# Fitting a minibinder to an actinomycete carrier domain

How do you cover an oily patch bordered by acids and hydroxyl groups? Burying hydrophobic side chains pays, but their polar neighbours need new partners if they lose their water. That is the problem posed by this site on a carrier domain-containing protein from Actinomycetes, which a 92-residue minibinder meets with its second and third helices. Every structure and binding verdict here is computed, not measured.

Target sequence: MDGAKVLSETTPDATAGRDITREVIRSVAAMTRRRPEDITGATRFHQDLDFDSTNVLELLMRLEADLDIEFDPDTFGTSAFETVDSLAAHVRTVFGA

Starting binder: SAEEIFRAILKALKKMLKEAAEDESPEELKEKIRRRFLRAFRIINRLLQEEDEDGDDDDDEEEIERMLDFFRLYKKLLRIAEKLKKEKKKKQ

Structure prediction before any mutation:
């Protein structure tokens, strides 16, 4: 009656939420040649990373490939491109949809 | 003008797409489209920056909208690539 083995229960919840933010960070790190630990959810694409529109476009293309998703460009608001967190939130809506 | 540059880029990308679709796997074709499109977009942005040196801050929303327009074009090119691969299979 003692089923106290807690390590058999693996919900991939951390995979869903953390993976999106980590995937954005990983792509940004690769694009900027920074270490992932130097990038946070609060990192601003323009002000902190000097991203221009070409960098943003490349990031979107990388995320589509790496996550195997298709963005609908008509669903982006301009605020989606302010920080890592804002983009990750938008990416999550694509998965949840 | 930006519209003329856009049309020239579209024409060149369509031509590249037709040539690549004959010999490339779907995955290789998608990657080639991605690389070529980013290169073209980077060139366009540099040309547009050379014409407009004044309004960097005031034009942020316009630049995002232009990027989204190009992203829409990229998505259309991917669909064309899929259609071309489908048509090539049917002819065999």
């Amino acid at each position: 009656m003692d089923g106290a083995k807690v390590l058999s229960e693996t919900t991939p919840d951390a995979t869903a939420g953390r993976d999106i933010t980590r995937e954005v960070i990983r792509s940004v790190a690769a694009m900027t040649r920074r270490r992932p630990e130097d990038i946070t959810g609060a990192t601003r694409f323009h002000q902190d990373l000097d991203f221009d529109s070409t960098n943003v476009l490349e990031l979107l293309m990388r995320l589509e490939a790496d996550l195997d998703i298709e963005f609908d460009p008509d669903t982006f608001g301009t605020s989606a491109f302010e920080t890592v967190d804002s983009l990750a939130a938008h990416v999550r809506t694509v998965f949840g949809a | 003008s930006a519209e003329e540059i856009f049309r020239a880029i579209l024409k060149a990308l369509k031509k590249m797409l037709k040539e690549a679709a004959e010999d490339e796997s779907p995955e290789e074709l998608k990657e080639k489209i991605r690389r070529r499109f980013l290169r073209a977009f980077r060139i366009i942005n540099r040309l547009l920056q050379e014409e407009d040196e004044d309004g960097d801050d005031d034009d942020d929303e316009e630049e995002i909208e232009r990027m989204l327009d190009f992203f829409r074009l990229y998505k259309k090119l991917l669909r064309i690539a899929e259609k071309l691969k489908k048509e090539k299979k049917k002819k065999q």

Each candidate adds mutations to the current lead, the best binder so far.

## The acidic rim

The first candidate is R42K+F71Y. Binder R42 touches target T54 and forms a salt bridge with E58, while binder F71 nestles among the target's L57, L60, E64, F71, P73 and F76. I'd call the pair neutral for predicted binding, so the starting design stays. Y71 hydrogen-bonds to target E64 but leaves L60 and F76, and K42 loses the salt bridge. Gains and losses may cancel.

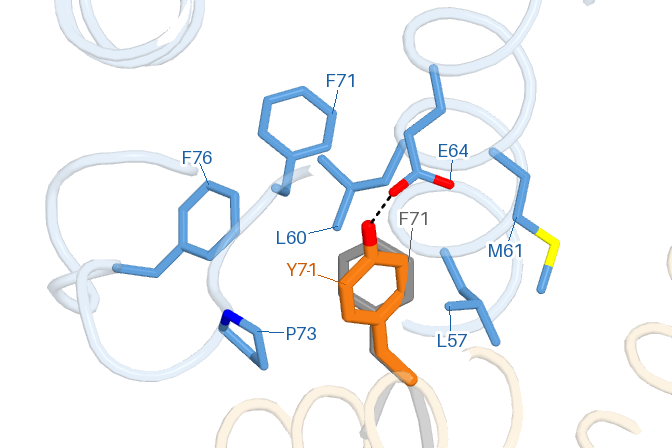
F71Y, with the old side chain gray, the new one orange, and target residues including L57, E64 and P73 blue. These views use one predicted model apiece and draw its polar contacts as dashes; the text goes by what most predictions agree on, which may be fewer bonds.

Next comes K30R+K75Q. Binder K30 has no steady partner; K75 pairs with target E64 and hydrogen-bonds to the backbone of target F71. This variant is expected to surpass the current lead, and replaces it. R30 takes up a salt bridge with target E64 and touches A65. Q75 keeps the backbone bond, hydrogen-bonds to target E64 and touches P73, while binder R79 pairs with target E70. The richer polar network probably helps.

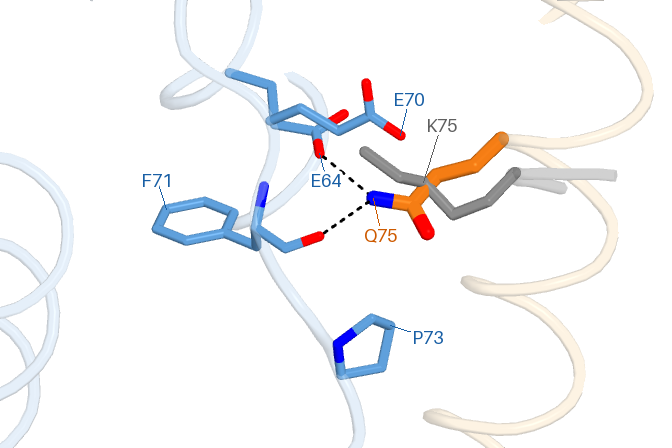
K75Q beside target E64, E70, F71 and P73.

## Around the target's S53 and F81

In F41R+E61Q+R72L, the original F41 rests on target S53, T54 and L57, E61 grazes target T78, and R72 contacts target P73 and pairs with D74. Predicted binding is sharply reduced. No reliable bound arrangement emerges, but putting a charge against a leucine while removing a salt bridge is plausibly costly.

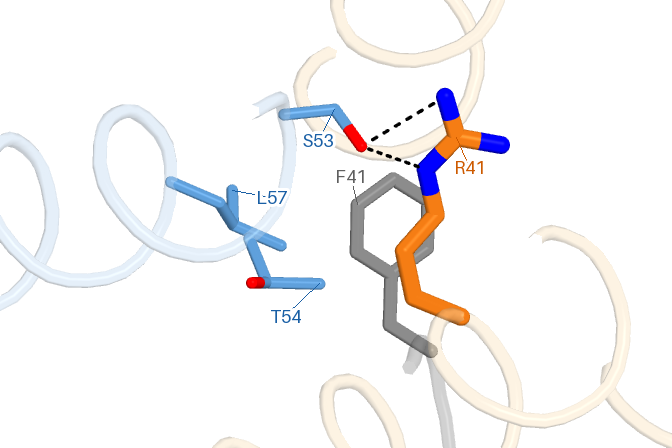
F41R with target S53, T54 and L57.

N45D+I64Q+L68K changes an asparagine that hydrogen-bonds to target S53, an isoleucine on target T78 and F81, and a leucine on target F76 and F81. The model says this likely diminishes binding. D45 has no steady contact, Q64 retains only target F81, and K68 lies on target P73 and F76, bonding to the latter's backbone. Extra polarity near aromatic rings, or another acid facing an acidic target, could be responsible.

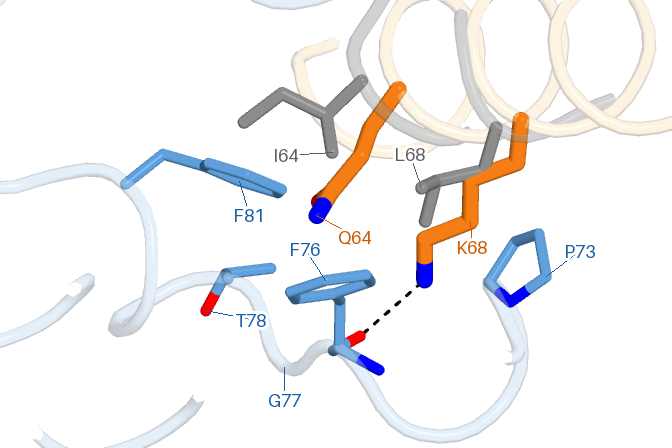
L68K and I64Q near target P73, F76, T78 and F81.

E63P+F71Y alters binder E63, which hydrogen-bonds to target S53, and binder F71, seated in the patch around target L57 and L60. Versus the current lead, it is predicted to bind worse. P63 only brushes target S53, and Y71 bonds to target E64 but leaves L60 and M61. Since F71Y appeared in a neutral candidate earlier, suspicion falls on proline, which tends to disturb helices.

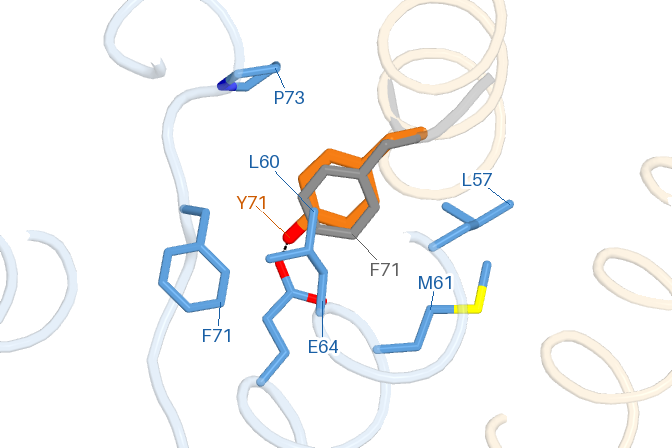
F71Y among target L57, L60, M61, E64, F71 and P73.

## The hydrophobic centre

L38I+M67D is built from the current lead, where L38 covers target L57, E58 and M61, and M67 reaches target S53, V56, L57, L60 and F81. It is modelled as much the weaker binder, with no trustworthy complex. Burying aspartate's charge among oily side chains is the likeliest problem.

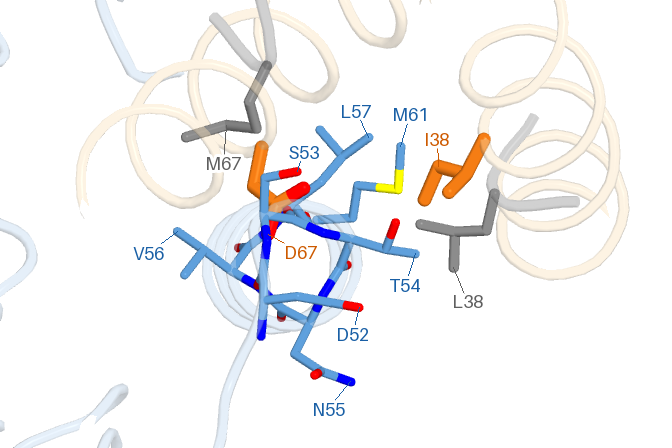
M67D and L38I, overlaid on the earlier design's pose, near target S53, V56, L57 and M61.

R34Q+R42K+M67A changes the same methionine, plus R34, which lies on target M61 near the like-charged R62, and R42, which touches target T54. I'd call this one neutral in the predictions. Q34 and K42 keep their packing, while A67 reaches only target S53. Relief of charge repulsion and a new contact between binder E61 and target T78 may offset the lost bulk.

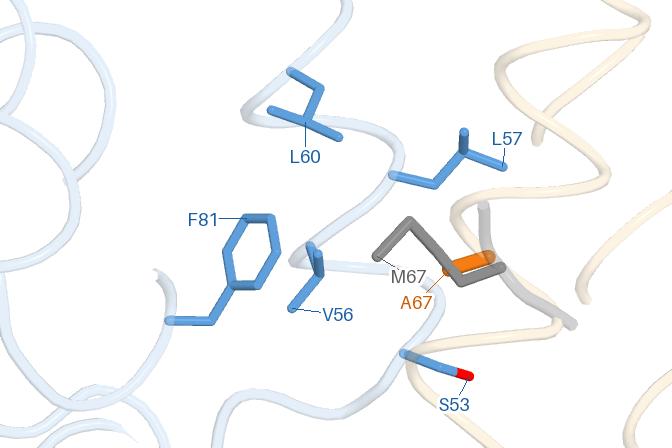
M67A facing target S53, V56, L57, L60 and F81.

R30I+M67I+Y74Q varies the methionine again, along with R30, the partner of target E64 and A65, and Y74, which leans on target M61. The variant is expected to fall far short of the current lead, and its placement is uncertain. A lost salt bridge, a branched side chain at 67 and a missing aromatic ring could each contribute.

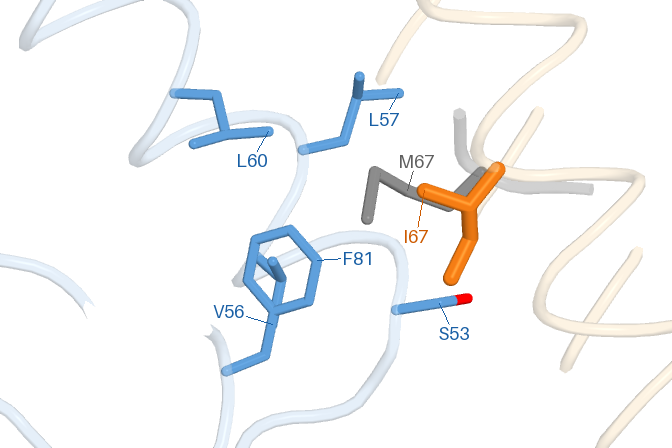
M67I, superimposed on the earlier design's pose, with target S53, V56, L57, L60 and F81.

R42K+Y74E replaces the binder side chains touching target T54 and M61, respectively. Computed binding drops steeply, leaving no dependable structure. R42K has appeared in neutral candidates, which points to Y74E: glutamate is a poor cover for methionine, especially with target acids nearby.

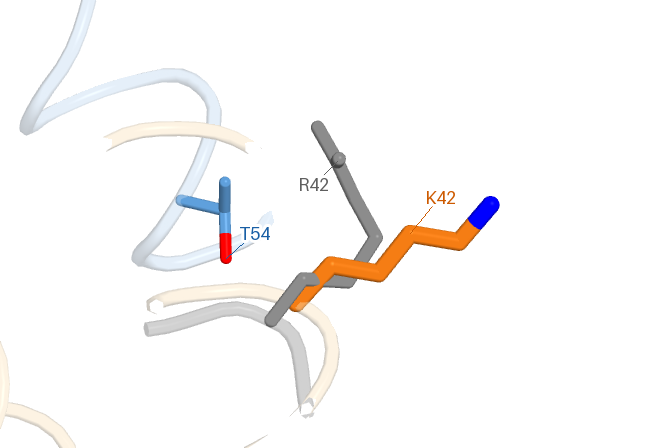
R42K, laid onto the earlier design's pose, beside target T54.

## The target's M61 and its flanks

F37A+L68M alters another residue on target M61, along with the leucine on target F76 and F81. According to the model, it likely has little effect on binding. A37 barely reaches target M61, and M68 settles on target P73 and F76. The ring at binder position 37 seems dispensable.

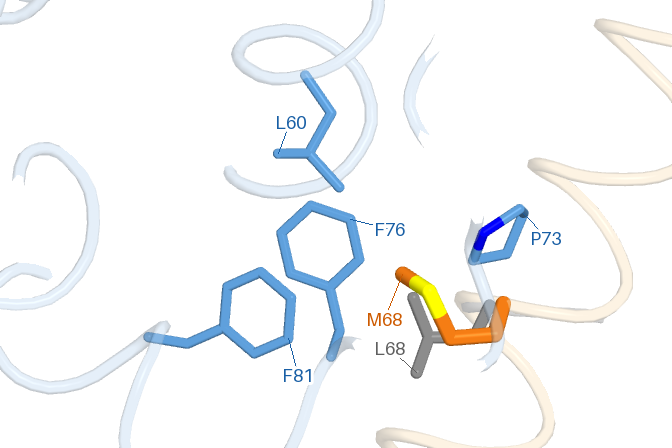
L68M with target L60, P73, F76 and F81.

F41Y+Y74I+Q75K changes the ring on target S53, T54 and L57, the ring on target M61, and the glutamine contacting target E64, F71 and P73. It is predicted to bind worse than the current lead. Y41 adds a hydrogen bond to target S53 and K75 pairs with target E64, but I74 hardly meets target M61. Uncovering that methionine may outweigh the polar gains.

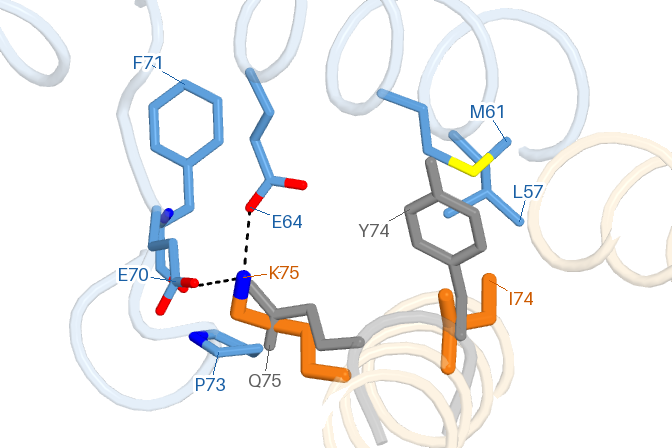
Q75K and Y74I near target M61, E64, E70 and P73.

R34E+L68V starts from R34, on target M61 near R62, and L68, on target F76 and F81. The variant is the weaker binder in the model. E34 still touches target M61, and V68 trades target F81 for P73. M68 made that trade in a neutral candidate, so the contacts don't explain this loss.

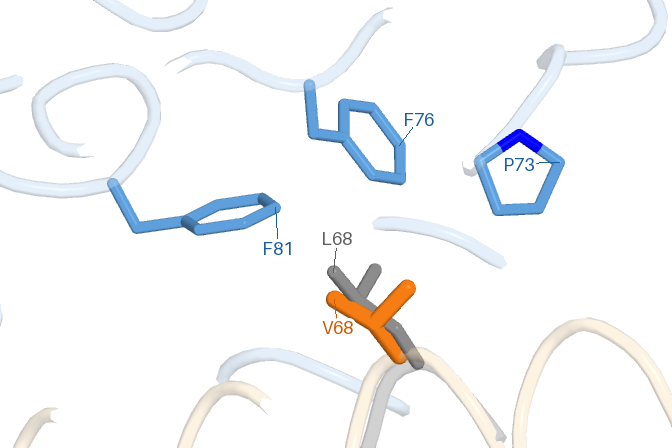
L68V beside target P73, F76 and F81.

E63A+Y74D swaps out the glutamate bonded to target S53 and the tyrosine on target M61. I'd call it a heavy loser for predicted binding. There is no credible complex to inspect, but the result echoes the Y74E candidate, suggesting that an acid suits this position poorly.

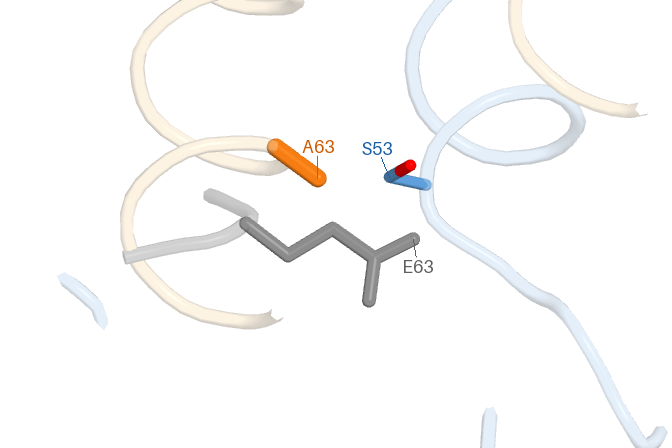
E63A, overlaid on the earlier design's pose, next to target S53.

## Across the patch from the target's L57 to P73

In E24L+D60E+F71L, neither E24, in a binder loop, nor D60, in its third helix, has a steady target contact. Binder F71 touches target L57, L60, M61, E64, F71 and P73. The candidate is expected to outdo the current lead, and takes over. L24 and E60 still lack steady partners, and L71 packs against just target L57 and P73. However, binder L68 gains target P73 and binder Q75 gains target E70. A smaller side chain may let the helix settle better, though the other mutations could share the credit.

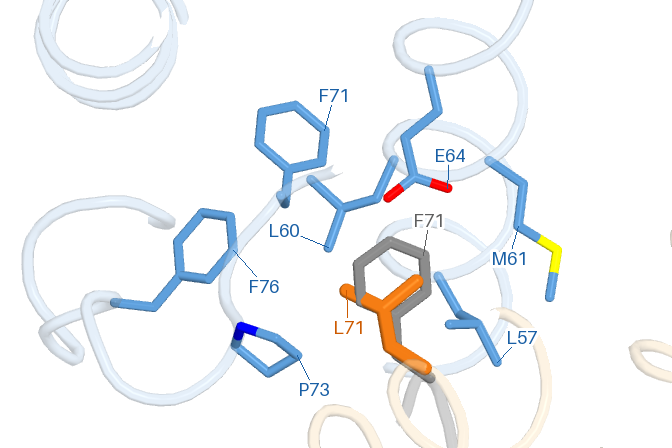
F71L amid target L57, L60, M61, E64, F71, P73 and F76.

F37V+N45S shrinks the phenylalanine on target M61 and the asparagine now hydrogen-bonded to target S53 and T54. Predicted binding is enhanced, and both mutations carry forward. V37 still touches target M61, while S45 has no steady partner. The contacts offer no clear reason for the gain.

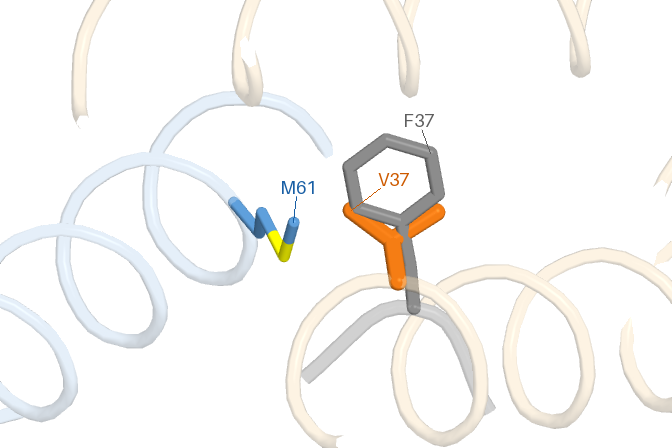
F37V against target M61.

R34A+L68K replaces R34, which now pairs with target E58 as well as sitting by M61 and R62, and L68, on target P73 and F76. The model suggests essentially unchanged binding, so the current lead stays. A34 only grazes target M61, while K68 keeps leucine's contacts and bonds to the backbone of target F76. Lysine's hydrocarbon stem can apparently stand in for leucine here.

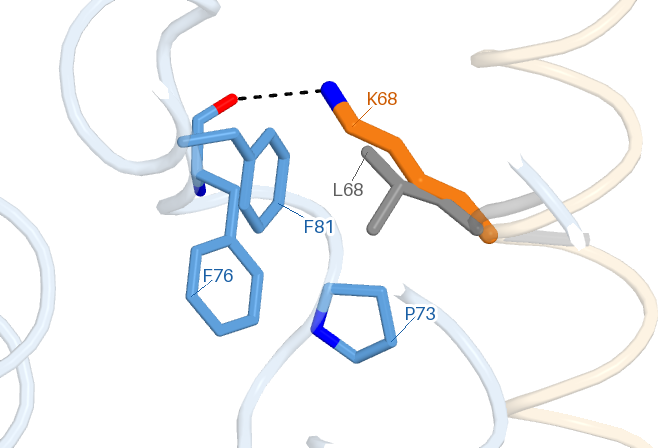
L68K with target P73, F76 and F81.

## The whole interface

The best design is the F37V+N45S candidate, which inherits K30R+K75Q and E24L+D60E+F71L. Its complex is confidently modelled, and it is predicted to bind far better than the start.

Its sequence: SAEEIFRAILKALKKMLKEAAEDLSPEELREKIRRRVLRAFRIISRLLQEEDEDGDDDDEEEEIERMLDFLRLYQKLLRIAEKLKKEKKKKQ

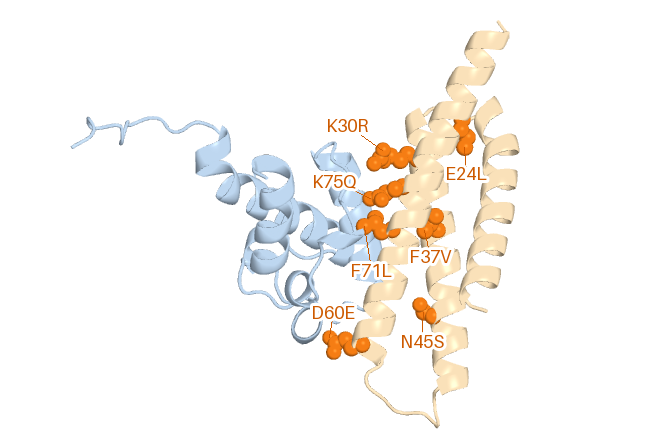
The final complex, with the target pale blue, the binder pale orange and side chains that differ from the start as orange spheres.

Because mutations came in groups, preferences at single positions are inferences. The predictions favor a hydrophobic centre, with binder L38, F41, M67 and L71 around target L57, and binder V37 and Y74 on target M61. Bigger is not always better: binder positions 37 and 71 accept smaller aliphatic side chains, and 67 can accept alanine.

At the rim, they favor polar partners: binder E63 for target S53, Q75 for target E64 and the target F71 backbone, arginine at 30 near target A65, and binder R34, R72 and R79 for target E58, D74 and E70, although R34 appears replaceable. They argue against charge at binder positions 41 and 67, proline at 63 and, most consistently, replacing Y74. Every candidate without that tyrosine is predicted to bind worse, and far worse when an acid or glutamine takes its place.